# Side-chain replacements in a minibinder against CheD

The target is the probable chemoreceptor glutamine deamidase CheD from Clostridiaceae.

Target sequence: MKVGIADYKIGTSPQKLITLGLGSCVGIALYDKVKKVGGLSHIMLPDSTAFHRDVKEEKFADTAIPKMIRELCGGSLNTRNLVAKIAGGASMFKFPDKKMTSDIGRRNVEAVEKVLNELGIPILGSHTGGSVGRTMVVDLETFVVDIRTASKSITVL

Starting binder sequence: NEELLQERIEQIERVMRRQAKIAEKEFEKRVKKEGKKNAKKIFLDVYLWYESDVEEEIQEIVEEFQ

Here is the predicted structure of the unmutated complex.
Amino acid sequence: MKVGIADYKIGTSPQKLITLGLGSCVGIALYDKVKKVGGLSHIMLPDSTAFHRDVKEEKFADTAIPKMIRELCGGSLNTRNLVAKIAGGASMFKFPDKKMTSDIGRRNVEAVEKVLNELGIPILGSHTGGSVGRTMVVDLETFVVDIRTASKSITVL
Amino acid sequence: NEELLQERIEQIERVMRRQAKIAEKEFEKRVKKEGKKNAKKIFLDVYLWYESDVEEEIQEIVEEFQ
């Protein structure tokens, strides 16, 4: 099951979830190992409160993660059995004066970590930063997460 | 198929790199025209277009598969 940018999907064992094109975006895999249900979110921005119109909740770390949890948990933020694995947040741009721009990849990672920490969800593995795109593959039977790159590397979280 | 997935991953990296270079040029062009005081707003606009263009190309790459 493919997850696009500014979207999330919910699945159950033995489904696999995949998201491609994690540059500055961050992929967030959530899993309940008791129920063997999980989700994969692909956020592109750290903070929805900077926007007042056209707020698609799936775009932002602060809104997408709670929304995905409520769907996983039958309408509540019951995080007791949830664990997370994350990937992405690369620096994709080369600008001559970084003071005029924002390291959006780093900000996305920081926002995701903040939200997960506030919700008491442990991050069991991460593959973030750097300057390369990532593909994230989530196995909902085992919660094994593979991070793949164009250089043919595979990192298991 | 592992080979097909890897080909898509490599193609997507090329897309992201190409689109990043387009975004860098567009950012520089807009800063020269609109002024450095607007740089953070210009960056956000350019970033949003970049992600939209990348996703569109990724969808085409994935949807070519039957």

All structures and outcomes here are computed predictions, and none has been measured in a laboratory.

## 1. Ile9→Thr + Met16→Leu

Predicted binding is stronger with Ile9→Thr + Met16→Leu, and this variant becomes the running best. Both positions lie in the binder's first helix. Thr9 keeps isoleucine's packing against target Arg148 and Thr149 and adds a hydrogen bond to Thr135. Leu16 stays against target Met92 while trading Gly21 for Gly23. A small hydroxyl side chain plausibly suits the polar surroundings of position 9, but either replacement could account for the gain.

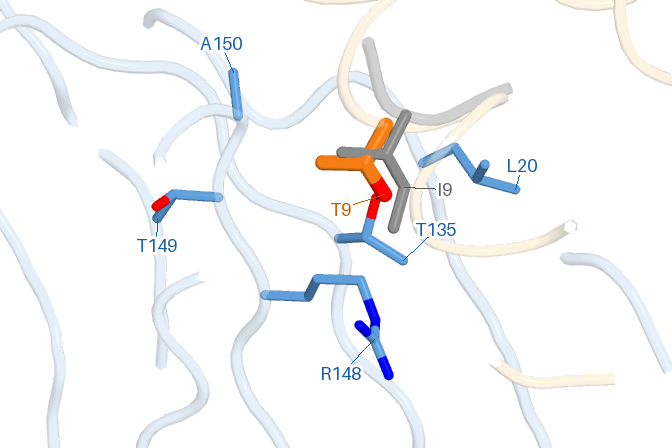
Ile9→Thr beside target Thr135, Arg148 and Thr149, with the old side chain gray, the new one orange and target residues blue. Throughout, dashed lines are the polar contacts of just the one model drawn; some don't hold up in repeat predictions, and the text doesn't count them.

## 2. Leu44→Ser + Tyr47→Asp

Leu44→Ser + Tyr47→Asp, in the second helix, is expected to give a much weaker binder. Tyr47 reaches target Ser24, Met44, Leu45, Phe93 and Ile104 and hydrogen-bonds to the Met44 backbone; aspartate retains only Phe93 and Ile104. Binder Ser44 also gives up leucine's contact with target Phe51. Lost packing and a charge beside nonpolar groups probably both contribute.

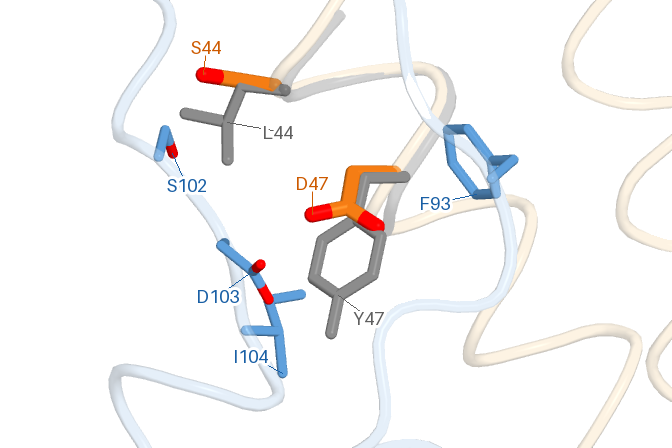
Tyr47→Asp + Leu44→Ser near target Phe93, Ser102 and Ile104, with the old binder overlaid on the new pose.

## 3. Glu24→Phe + Leu48→Met

With Glu24→Phe + Leu48→Met, predicted binding is weaker. Glu24, in the first helix, lies along the target loop from Phe93 to Phe95 and hydrogen-bonds to the Lys94 backbone. Phenylalanine touches target Phe95 and Pro96 but cannot form that bond, which may explain the loss. Binder position 48 only grazes the target with either side chain.

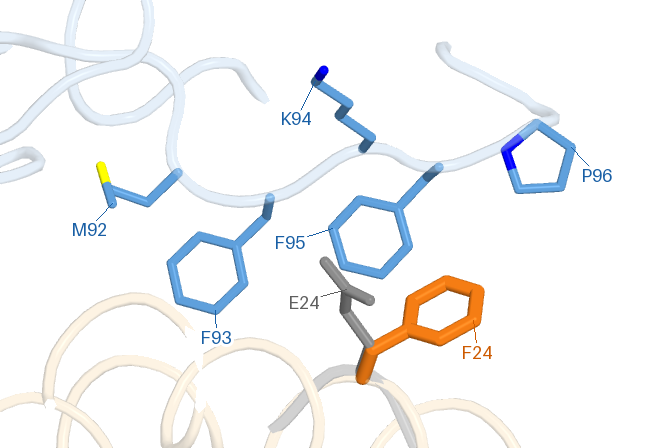
Glu24→Phe beside target Phe93, Lys94, Phe95 and Pro96.

## 4. Arg17→Tyr + Lys36→Leu

Arg17→Tyr + Lys36→Leu leaves predicted binding about the same and is not carried forward. Tyr17 preserves arginine's hydrogen bond to the target Ser131 backbone and adds contact with Met92. In the binder's loop, Leu36 rests on target Met100 as lysine does. Neither positive charge appears essential.

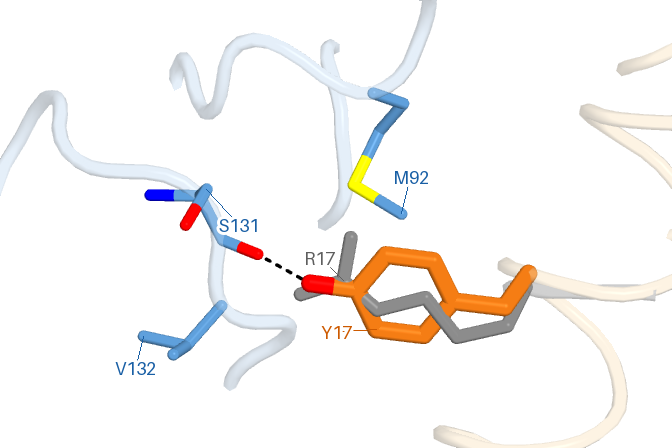
Arg17→Tyr with target Met92, Ser131 and Val132.

## 5. Ala20→Asp + Lys36→Glu

The Ala20→Asp + Lys36→Glu variant is expected to be a much weaker binder. Ala20 sits against target Phe93, whereas aspartate meets Met92 instead, and nearby binder Glu24 loses its hold on target Phe93 and the Lys94 backbone. Binder Glu36 no longer engages target Met100. A carboxylate at position 20 may unsettle the fit around the aromatic ring, though its effect is not isolated.

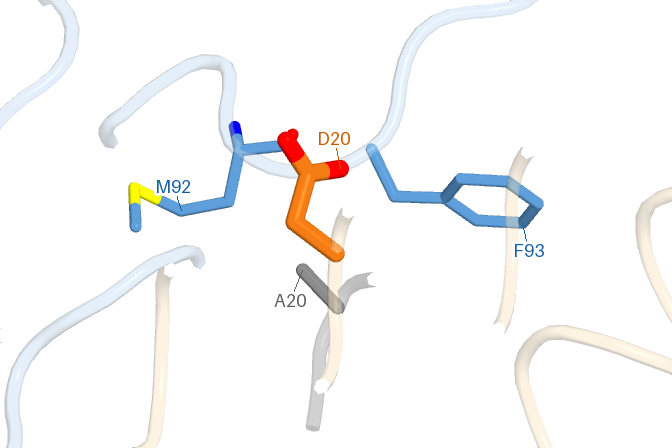
Ala20→Asp next to target Met92 and Phe93.

## 6. Glu10→Leu + Leu16→Asp

Glu10→Leu + Leu16→Asp makes predicted binding much weaker. Leu10 forfeits glutamate's salt bridge to target Lys152, and Asp16 remains against target Met92 but loses Gly23. Binder Gln6 also parts from target Arg148. The pair seems to invert the preferred chemistry, removing a charge that has a partner and placing one against a nonpolar side chain.

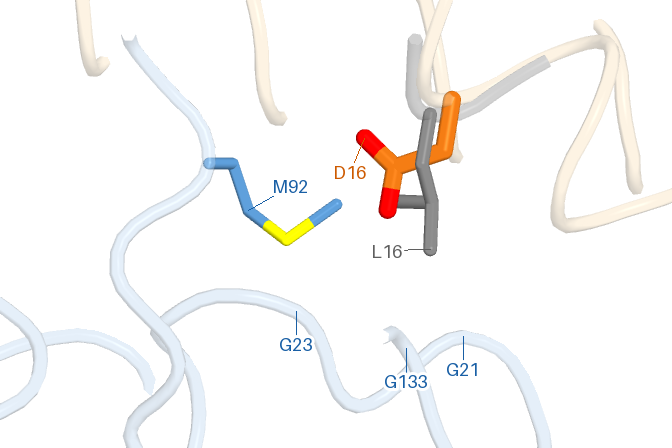
Leu16→Asp among target Gly21, Gly23, Met92 and Gly133.

## 7. Glu24→Trp + Glu55→Leu

A much weaker binder is expected from Glu24→Trp + Glu55→Leu. Like phenylalanine, Trp24 contacts target Phe95 and Pro96 without bonding to the Lys94 backbone. In the second helix, Leu55 touches target Ile5 and Met44 but lacks glutamate's hydrogen bond to the Ile5 backbone. Added hydrophobic surface apparently does not make up for the two carboxylates.

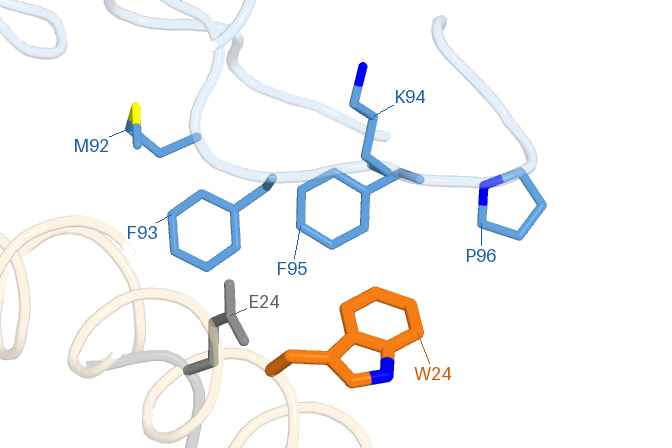
Glu24→Trp along target Phe93, Lys94, Phe95 and Pro96.

## 8. Glu10→Asp + Phe43→Ser

Predicted binding is much weaker for Glu10→Asp + Phe43→Ser. Binder Phe43 spans target Phe95, Thr101 and Ile104; serine offers far less surface and misses Ile104. The shorter acid at binder position 10 keeps its charge but loses the salt bridge to target Lys152. Side-chain reach may therefore matter at both sites.

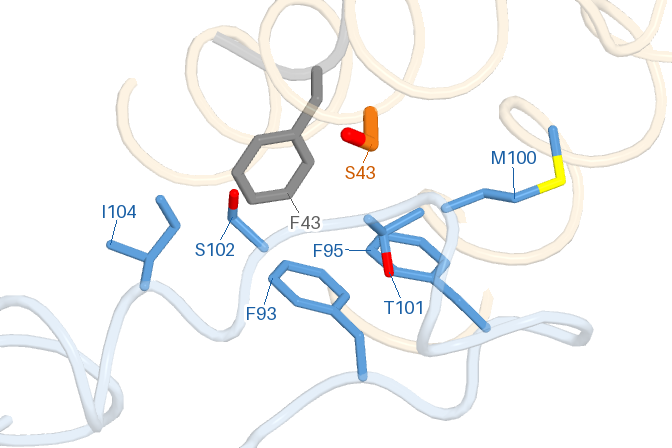
Phe43→Ser with target Phe93, Phe95, Thr101 and Ile104.

## 9. Glu13→Asp + Ala23→Val

Glu13→Asp + Ala23→Val is expected to yield a weaker binder. Within the first helix, Asp13 still hydrogen-bonds to the target Gly133 backbone but loses Val132, and Val23 keeps alanine's contact with target Phe93. Binder Leu16 separates from target Met92. A shorter acid and a bulkier branch might shift the helix, although the contacts offer no clear cause.

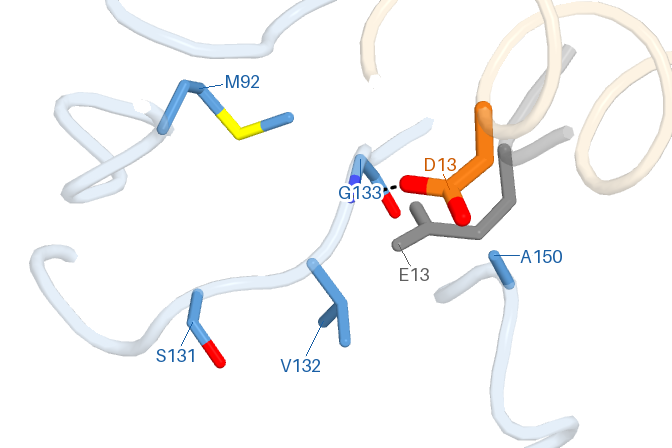
Glu13→Asp near target Val132, Gly133 and Ala150.

## 10. Leu44→Arg + Tyr47→Ile

For Leu44→Arg + Tyr47→Ile, predicted binding is weaker than for the running best. Binder Arg44 maintains contact with target Phe51. Ile47 still meets target Phe93 and Ile104 but loses Ser24, Leu45 and Met44, including the backbone hydrogen bond. Hydrophobicity alone seems a poor substitute for tyrosine's long ring and hydroxyl.

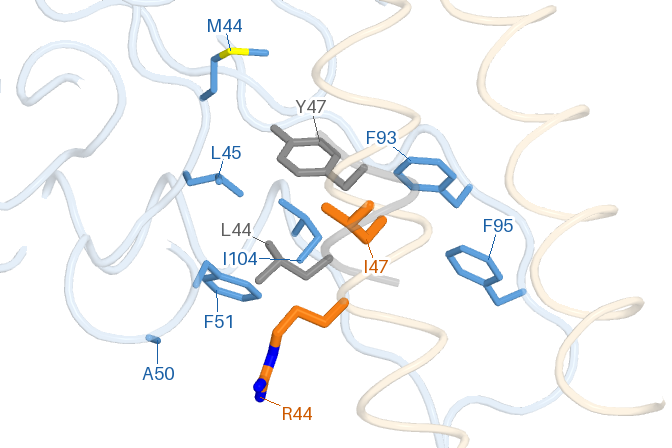
Tyr47→Ile + Leu44→Arg among target Met44, Leu45, Phe51, Phe93 and Ile104.

## 11. Glu28→His + Glu55→Ile

The variant carrying Glu28→His + Glu55→Ile is expected to be a weaker binder. Binder position 28 touches target Pro96 before and after. Ile55, like leucine, lies against target Ile5 and Met44 without the Ile5 backbone bond, and binder Tyr47 loses its packing against Met44. This again suggests that a nonpolar side chain suits position 55 poorly.

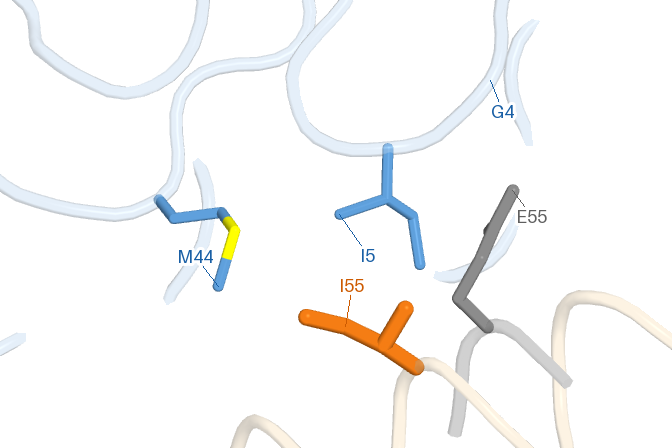
Glu55→Ile beside target Gly4, Ile5 and Met44.

## 12. Glu13→Arg + Glu55→Ala

Predicted binding becomes much weaker with Glu13→Arg + Glu55→Ala. Arg13 retains only target Ala150, losing Val132 and the hydrogen bond to the Gly133 backbone. Ala55 touches target Ile5 but no longer bonds to it. Arginine cannot replace a carboxylate as a hydrogen-bond acceptor, which probably accounts for part of the loss.

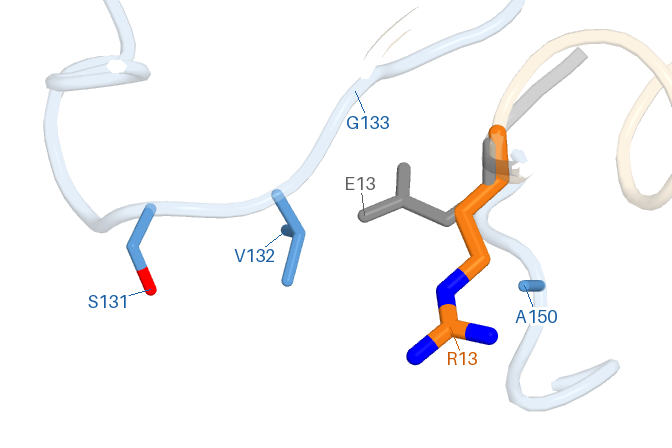
Glu13→Arg with target Ser131, Val132, Gly133 and Ala150.

## 13. Glu55→Pro + Gln66→Met

Glu55→Pro + Gln66→Met is expected to produce a much weaker binder. Pro55 loses target Gly4 and Ile5 and finds no consistent partner, while the binder's terminal Met66 makes fuller contact with target Lys2 than glutamine does. Proline lacks a backbone amide hydrogen, so it may distort the second helix as well as remove the acid.

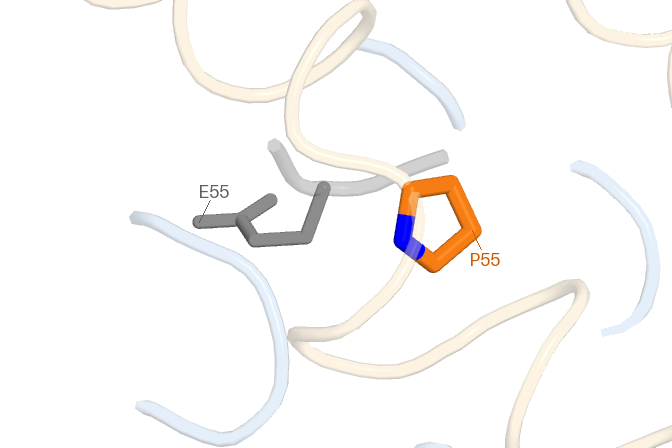
Glu55→Pro, with the old binder superimposed on the new pose.

## 14. Arg8→Met + Glu55→Asp

With Arg8→Met + Glu55→Asp, predicted binding is stronger, and both replacements enter the running best. Binder Arg8 lies close to target Lys2, a like charge; methionine is neutral and makes no persistent contact. Asp55 stays against target Ile5 without the backbone bond, so that bond appears dispensable. Binder Phe43 gains contact with target Phe93.

Relieving repulsion while keeping an acid at position 55 is a plausible explanation. However, the two replacements are not tested separately, and Arg8 also moves away from Lys2 in several variants with weaker predicted binding.

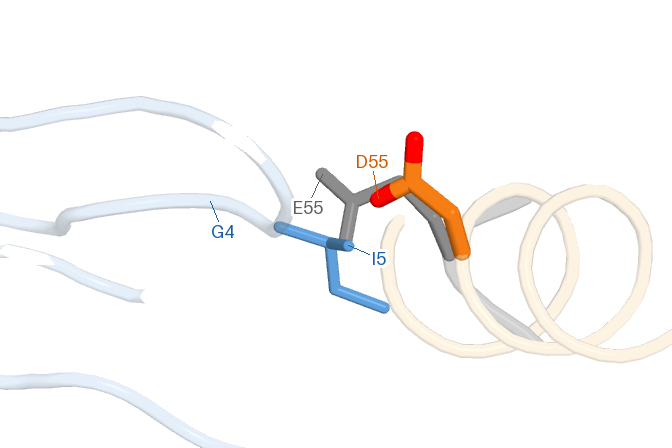
Glu55→Asp next to target Gly4 and Ile5.

## 15. Arg17→Gln + Tyr47→Arg

Against the new running best, Arg17→Gln + Tyr47→Arg gives much weaker predicted binding. Gln17 preserves the bond to the target Ser131 backbone. Arg47 hydrogen-bonds to target Ser24 and the Met44 backbone but loses Leu45, and binder Phe43 withdraws from target Phe93 and Ile104. Hydrogen bonds apparently cannot compensate for exchanging a ring for a charge in this largely nonpolar site.

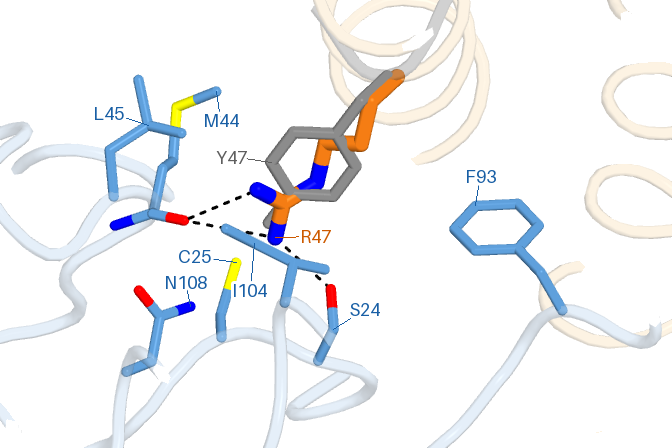
Tyr47→Arg among target Ser24, Met44, Leu45, Phe93 and Ile104.

## 16. Glu2→Asp + Val15→Ala

Predicted binding is essentially unchanged by Glu2→Asp + Val15→Ala, so the running best stands. Either acid at binder position 2 forms a salt bridge with target Arg148, and neither side chain at position 15 consistently meets the target. The bridge seems to tolerate a shorter acid.

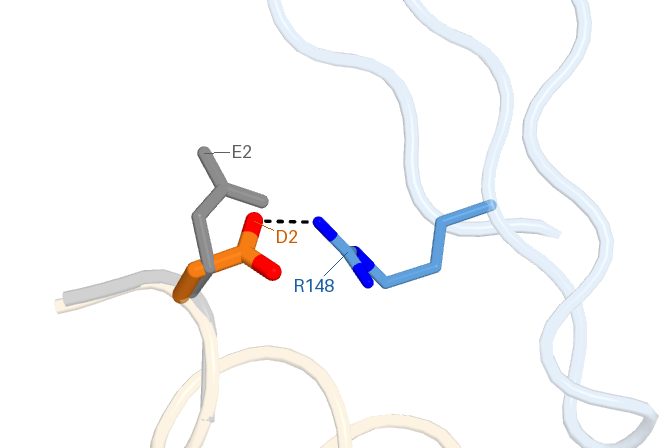
Glu2→Asp beside target Arg148.

## 17. Leu5→Glu + Glu24→Lys

Leu5→Glu + Glu24→Lys is expected to make a much weaker binder. The variant cannot be placed reliably on the target, so its contacts are unknown. In the running best, Leu5 nestles against target Ile18, Thr135 and Arg148, and Glu24 bonds to the target Lys94 backbone. Charging the first position and reversing the charge of the second could disrupt both sites.

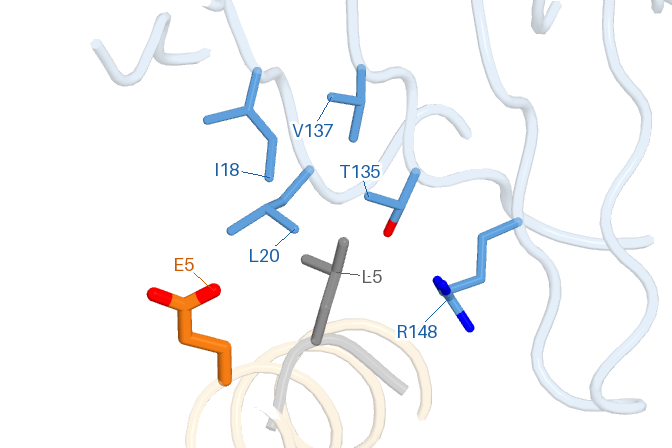
Leu5→Glu near target Ile18, Thr135 and Arg148, with the variant overlaid on the earlier design's pose.

## 18. Val31→Tyr + Leu44→Ile

Val31→Tyr + Leu44→Ile is expected to bind about as well as the running best and is not kept. Tyr31 only brushes target Pro96 and Asp97, where valine has no lasting contact. Ile44 takes over leucine's contact with target Phe51. The similar outcome fits a peripheral replacement paired with a conservative one.

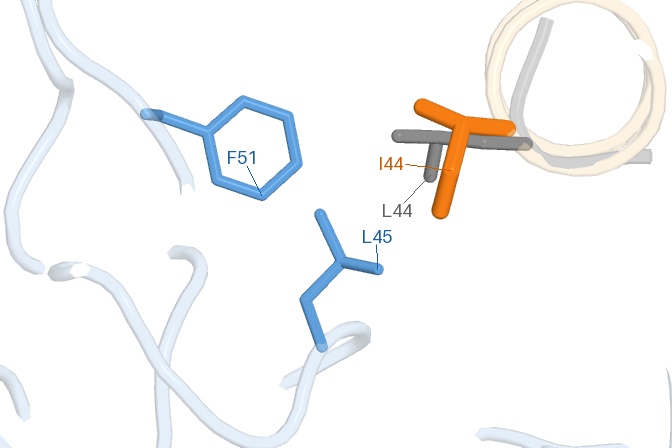
Leu44→Ile with target Leu45 and Phe51.

## Final design and target preferences

Variant 14 is the overall best and is expected to be a stronger binder than the starting design. It carries Arg8→Met + Ile9→Thr + Met16→Leu + Glu55→Asp, and its interface is predicted with confidence.

Final binder sequence: NEELLQEMTEQIERVLRRQAKIAEKEFEKRVKKEGKKNAKKIFLDVYLWYESDVDEEIQEIVEEFQ

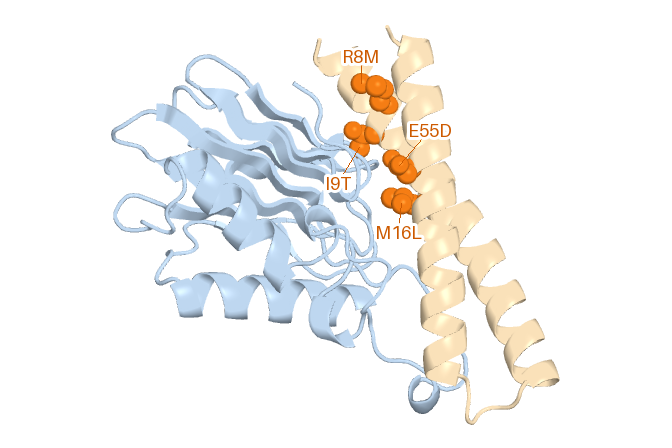
The whole final complex, with the target pale blue, the binder pale orange and side chains that differ from the start as orange spheres.

Because every variant combines two replacements, preferences at single positions remain inferences. The predictions favor a nonpolar core around target Met92, Phe93, Phe95 and Ile104. The binder supplies it with aromatic Phe43 and Tyr47, aliphatic Leu16, and small Ala20 and Ala23. Tyrosine seems particularly suitable at position 47, where it combines broad packing with a bond to the target Met44 backbone. Binder Phe27 and Tyr50 also line this core but are untested.

Around the core, the predictions favor binder glutamates at positions 13 and 24 for the target Gly133 and Lys94 backbones, and at position 10 for target Lys152. Binder Leu5, Thr9 and either acid at position 2 suit the target strands bearing Thr135 and Arg148. Near target Lys2 and Ile5, the favored combination is a neutral binder residue at position 8 and aspartate at 55. Binder positions 15, 17, 31, 36 and 44 tolerate some variation.

The predictions argue against charges at binder positions 16, 20 and 47, smaller side chains at 43 and 47, aromatic or basic residues at 24, a shortened acid or arginine at 13, and nonpolar residues or proline at 55.